# Side-chain replacements in a minibinder against a TIGR03067 domain-containing protein

Target, a TIGR03067 domain-containing protein from Alphaproteobacteria: MERLGRDAPLPEEMQGRWIDVEDPASELIIQGGEVTCFEQSVAYDYKVVNTDDGALTVSLKIDDQAKEDTFQRSNITELVITPDGDFHAYNVRFASQFERAESQPNGG

Starting minibinder: SRLKMIVAIVPLMAALKRRIRDSTAGDSEAEIEREARERVARFKREWAGVGYEHLMRVVEGNLRFVLEDLRRVFRERRAAQ

Every structure, gain, loss and neutral effect described here was computed, not measured.

## Met13→Glu

With Met13→Glu in its first helix, the binder was predicted to bind far worse than the starting design, which remained the baseline. Methionine had only grazed target Ala95, yet the glutamate design could not be placed reliably. Such a light contact hardly explained the loss, although a charge may have been unwelcome here.

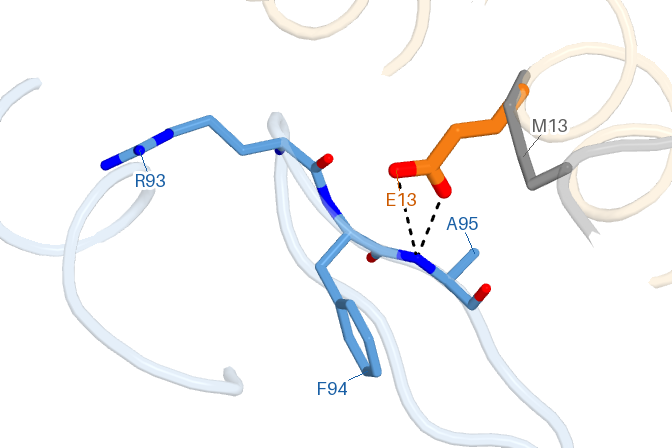
Met13→Glu near target Arg93, Phe94 and Ala95, with the old side chain gray, the new one orange and target residues blue. Dashes in these pictures mark polar contacts in a single prediction; the text follows the consensus of the predictions, so the two can differ.

## Leu3→Glu

Leu3→Glu, early in the first helix, also made predicted binding far worse. Leucine had rested against target Asp53, Ala55 and Pro83, whereas glutamate yielded no dependable complex. The replacement probably sacrificed nonpolar packing while bringing a negative charge toward that aspartate.

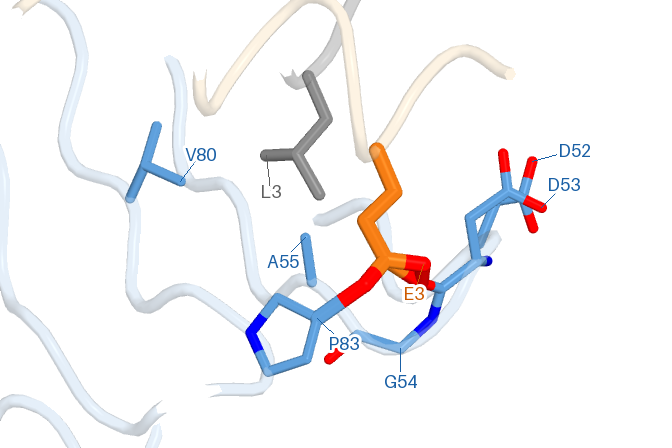
Leu3→Glu beside target Asp53, Ala55, Val80 and Pro83.

## His54→Tyr

The design carrying His54→Tyr in the third helix was predicted to bind far better and became the baseline. Histidine had scarcely reached target Glu78. Tyrosine lay against target Gln72 and Tyr90 and hydrogen-bonded to Thr77, suggesting that its longer, hydroxyl-tipped side chain bridged a gap that histidine left open.

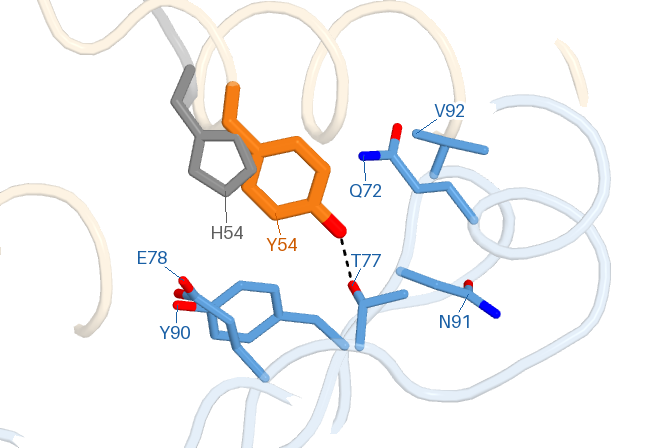
His54→Tyr among target Gln72, Thr77, Glu78 and Tyr90.

## Tyr52→Phe

Predicted binding was worse after Tyr52→Phe, which removed a hydroxyl from a binder loop. Neither ring made lasting contact with the target in this comparison, so the interface offered no direct explanation. Tyrosine stayed.

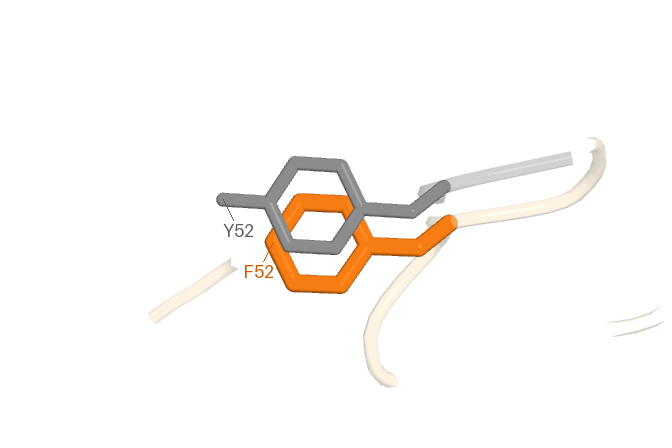
Tyr52→Phe, with no target residue near enough to draw.

## Val58→Met

Val58→Met, in the third helix, gave a design expected to bind far worse. Valine had fitted against target Tyr90 and Asn91, but with methionine no convincing arrangement emerged. The site may have had room only for a compact side chain.

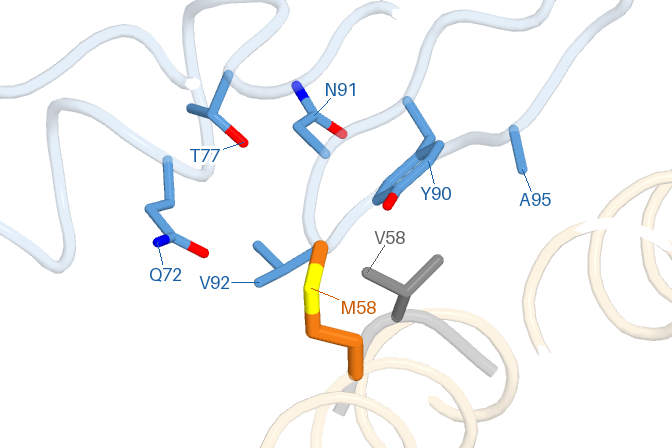
Val58→Met facing target Tyr90, Asn91 and Val92.

## Arg2→Tyr

The first-helix replacement Arg2→Tyr was predicted to bind worse and was dropped. Arginine had formed a salt bridge with target Glu78, while tyrosine merely brushed target Tyr90. A glancing aromatic contact apparently could not repay the lost charge pair.

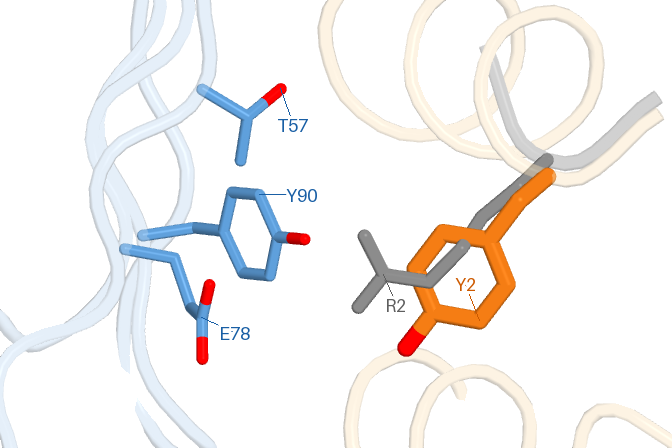
Arg2→Tyr with target Thr57, Glu78 and Tyr90.

## Phe65→Ser

Phe65→Ser, in the third helix, led to better predicted binding and was carried forward. Phenylalanine had leaned on target Arg93; serine kept that contact and added a hydrogen bond to its backbone. Binder Glu68 gained a salt bridge to the same arginine, and binder Asn62 settled against it while losing a side-chain hydrogen bond to the target's Val92 backbone. Removing the bulky ring may have let these neighbours approach.

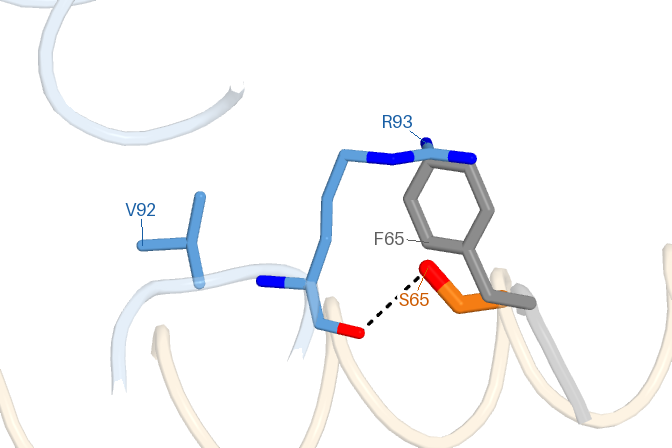
Phe65→Ser next to target Val92 and Arg93.

## Asn62→Trp

With Asn62→Trp in the third helix, the design was computed to bind far worse. Asparagine had hydrogen-bonded to the target backbone at Asn91, Phe94 and Ala95, made a backbone-to-backbone bond with Val92, and touched Arg93 and Phe94. The tryptophan design had no trustworthy placement, presumably because a large indole could neither fit there nor reproduce the amide's donor and acceptor pattern.

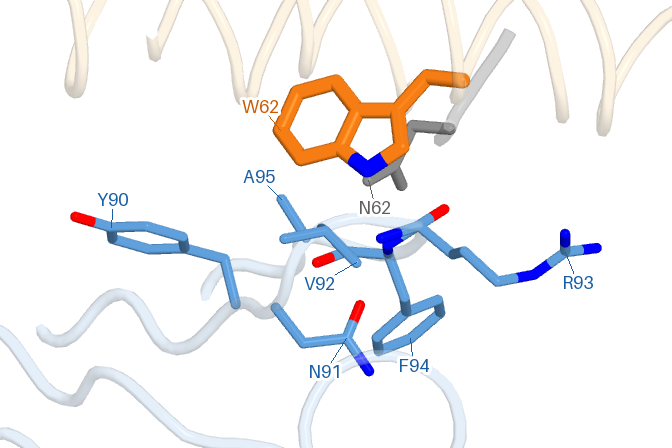
Asn62→Trp along the target segment from Tyr90 to Ala95.

## Ser1→His

At the binder's amino terminus, Ser1→His made predicted binding worse and was not kept. Both residues only skimmed target Asp53, and binder Arg57 even gained a salt bridge to target Asp69. The contacts did not account for the decline.

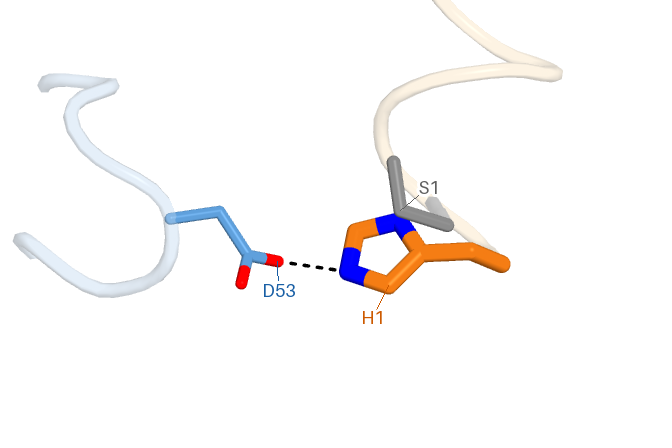
Ser1→His near target Asp53.

## Trp47→Phe

The second-helix replacement Trp47→Phe was predicted to bind better and entered the baseline. Neither residue steadily touched the target, but contacts along the first helix changed. Binder Val7 gained packing with target Thr82, and binder Met13 with target Ala95, while binder Lys17 formed a salt bridge with target Glu22.

In exchange, binder Arg2, Ile6 and Ala14 lost their respective interactions with target Glu78, Tyr90 and Glu22. The smaller ring may have acted indirectly, by altering how the binder's helices sat together.

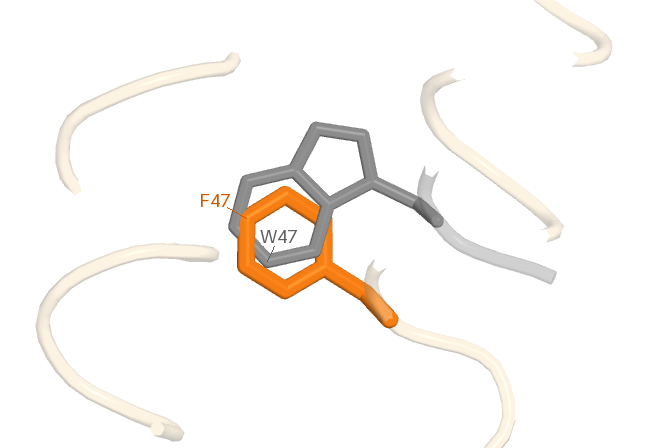
Trp47→Phe, with no target residue within drawing range.

## Val58→Gln

Modelled binding was far worse with Val58→Gln. In this baseline, valine nestled against target Tyr90, Asn91 and Val92; glutamine left the binder without a well-defined position. Because nonpolar methionine had also fared badly, extra length or lost branching seemed a likelier common cause than polarity.

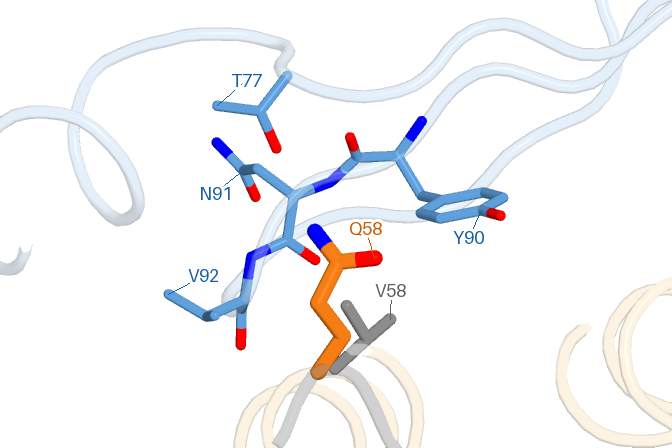
Val58→Gln, overlaid on the earlier design's pose, with target Tyr90, Asn91 and Val92.

## Ala14→His

Ala14→His, in the first helix, left predicted binding about the same, and alanine was retained. Where alanine had hardly met target Glu22, histidine packed against Glu22, Ser96 and Gln97 and hydrogen-bonded to Ser96. However, binder Lys17 lost its salt bridge to target Glu22, which may have cancelled the gain.

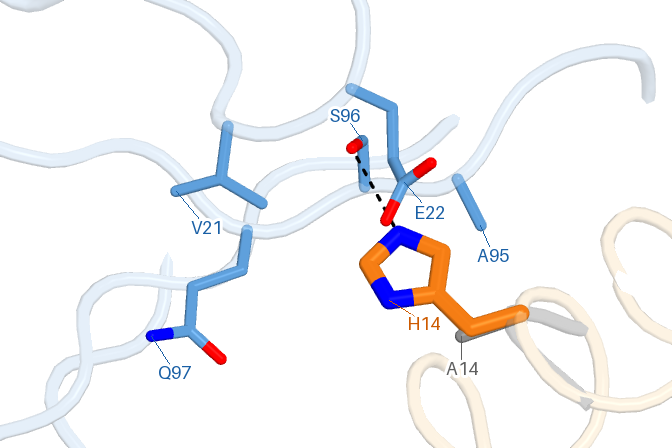
Ala14→His beside target Glu22, Ser96 and Gln97.

## Val10→Ser

The design with Val10→Ser in the first helix was predicted to bind far worse. Valine had covered a patch formed by target His88, Ala95, Ser96 and Gln97, and serine gave no reliable bound structure. Although partly polar, this patch appeared to need the nonpolar bulk of valine's methyl groups.

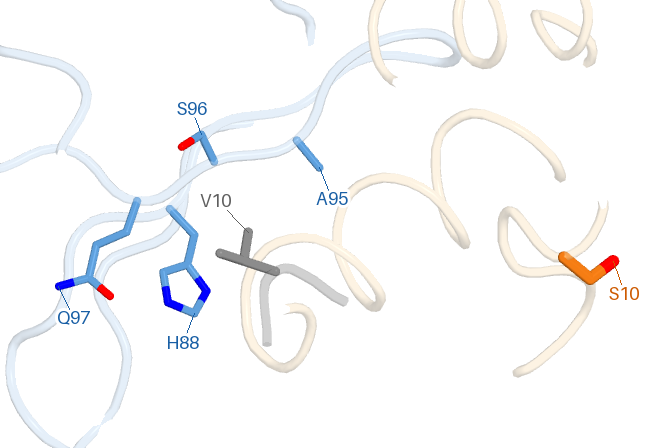
Val10→Ser, superimposed on the earlier pose, with target His88, Ala95, Ser96 and Gln97.

## Ile6→Thr

One helical turn earlier, Ile6→Thr likewise produced far worse predicted binding. Isoleucine had made a hydrophobic contact with target Val80; with threonine, the binder's placement became uncertain. Threonine preserved the branching, so its shorter reach or its hydroxyl was the more plausible cause.

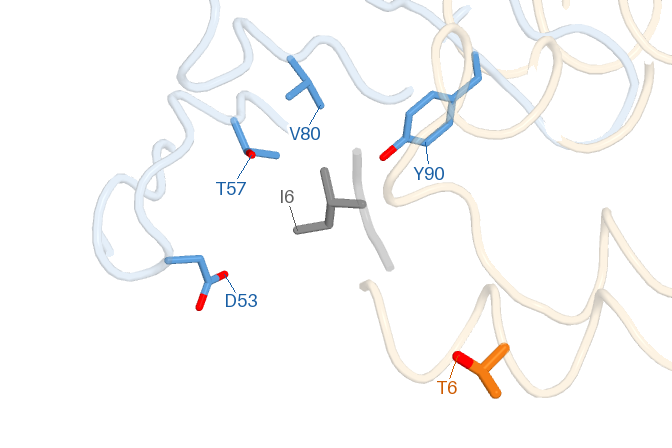
Ile6→Thr, laid over the earlier pose, near target Val80 and Tyr90.

## Lys17→Leu

After Lys17→Leu in the first helix, the binder was expected to bind far worse. Lysine had paired with target Glu22 and hydrogen-bonded to the backbone of target Ala95. A leucine side chain could do neither, which probably explained why no credible complex was obtained.

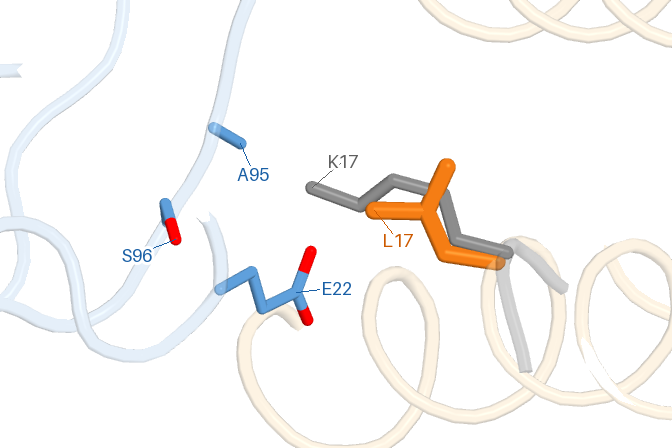
Lys17→Leu, overlaid on the earlier pose, with target Glu22, Ala95 and Ser96.

## Met13→Tyr

Met13→Tyr was predicted to bind far worse than the baseline. Methionine by now lay against target Ala95, and the tyrosine design found no secure orientation. Together with the glutamate result, this suggested a need for a flexible, nonpolar side chain, whether for the interface or for the binder's own packing.

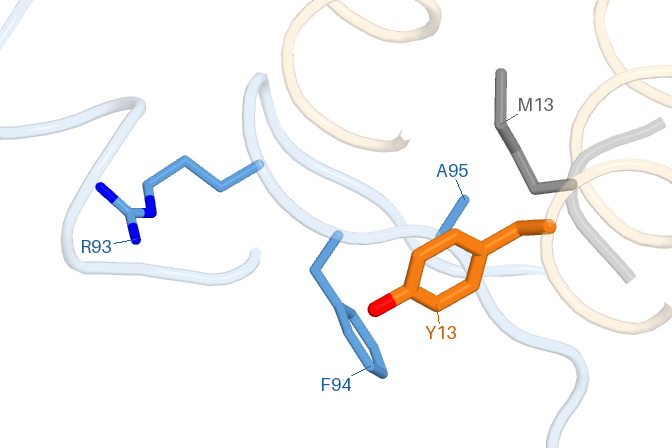
Met13→Tyr near target Arg93, Phe94 and Ala95.

## Ser65→Ile

Predicted binding was essentially unchanged by Ser65→Ile, so serine stayed. Isoleucine traded the hydrogen bond to the target's Arg93 backbone for packing against that residue, and binder Tyr54 regained contact with target Tyr90. The hydrogen bond thus seemed replaceable, and the earlier gain here may have owed more to removing phenylalanine.

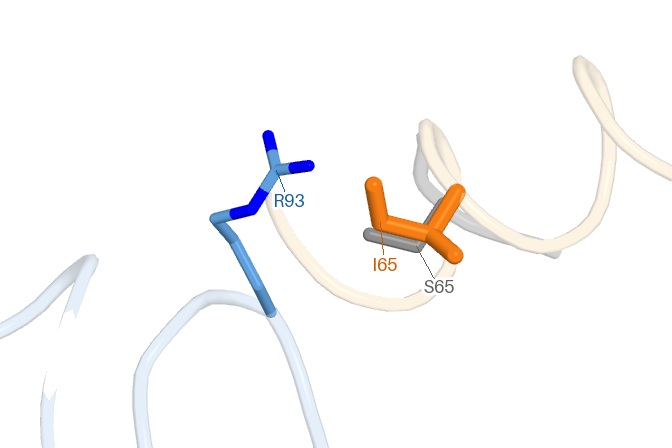
Ser65→Ile beside target Arg93.

## Tyr52→Phe in the Phe47 baseline

Applied to the later baseline, Tyr52→Phe was again predicted to bind worse. This time tyrosine had a hydrogen bond to target Glu78, which phenylalanine could not make. Binder Met13 and Lys17 also lost their respective interactions with target Ala95 and Glu22. Binder Tyr54 gained a hydrogen bond to target Gln72, and binder Arg57 reached target Asp69 and Val92, but these additions apparently did not compensate.

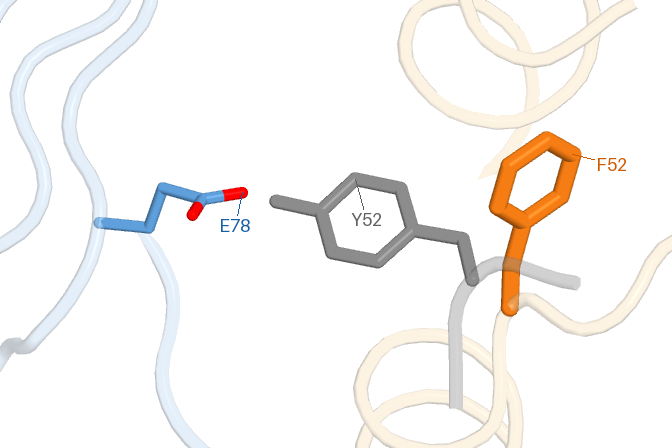
Tyr52→Phe next to target Glu78.

## Tyr54→Met

With Tyr54→Met, computed binding was far worse. Methionine kept the contact with target Gln72 but lost tyrosine's packing against Glu78 and its hydrogen bond to Thr77. The links from binder Lys17 to target Glu22 and from binder Tyr52 to target Glu78 also disappeared. Since histidine had been much poorer too, the site seemed to favor tyrosine's combination of ring, reach and hydroxyl.

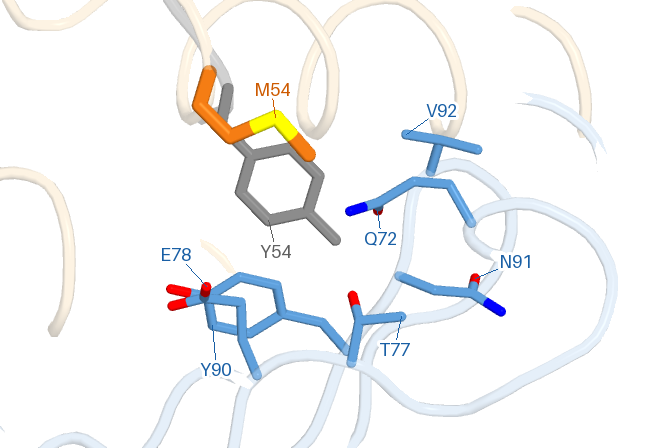
Tyr54→Met among target Gln72, Thr77, Glu78 and Tyr90.

## The final design

The best design overall carried Trp47→Phe/His54→Tyr/Phe65→Ser. It was predicted to bind far better than the starting design, and its interface was modelled with confidence.

Final sequence: SRLKMIVAIVPLMAALKRRIRDSTAGDSEAEIEREARERVARFKREFAGVGYEYLMRVVEGNLRSVLEDLRRVFRERRAAQ

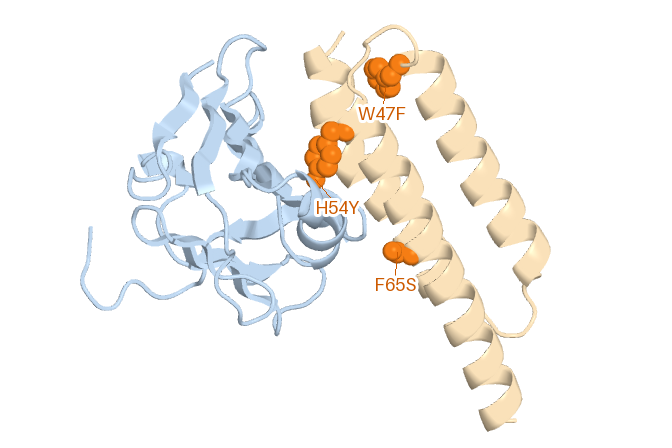
The final complex, with the target pale blue, the binder pale orange and the side chains of Trp47→Phe/His54→Tyr/Phe65→Ser as orange spheres.

## What the target wanted from a binder

On the binder's first helix, the predictions favored a nonpolar ridge of Leu3, Ile6, Val10 and Met13, which met target Pro83, Val80, His88 and Ala95, respectively. Positive residues flanked it: binder Lys17 paired with target Glu22, and binder Arg2 ended up paired with target Asp53.

On the third helix, they favored tyrosine at position 54 to reach target Thr77, a compact valine at 58 against target Tyr90 to Val92, and asparagine at 62 to bond with the target backbone. Serine or isoleucine served about equally at 65. Elsewhere in the binder, phenylalanine was preferred to tryptophan at 47, and tyrosine to phenylalanine at 52.

The predictions argued against polar or charged replacements in the ridge, longer side chains at 58, bulky rings at 62 and 65, and removal of either flanking positive charge. Added contacts brought no predicted benefit at position 14, where they came with the loss of an existing salt bridge.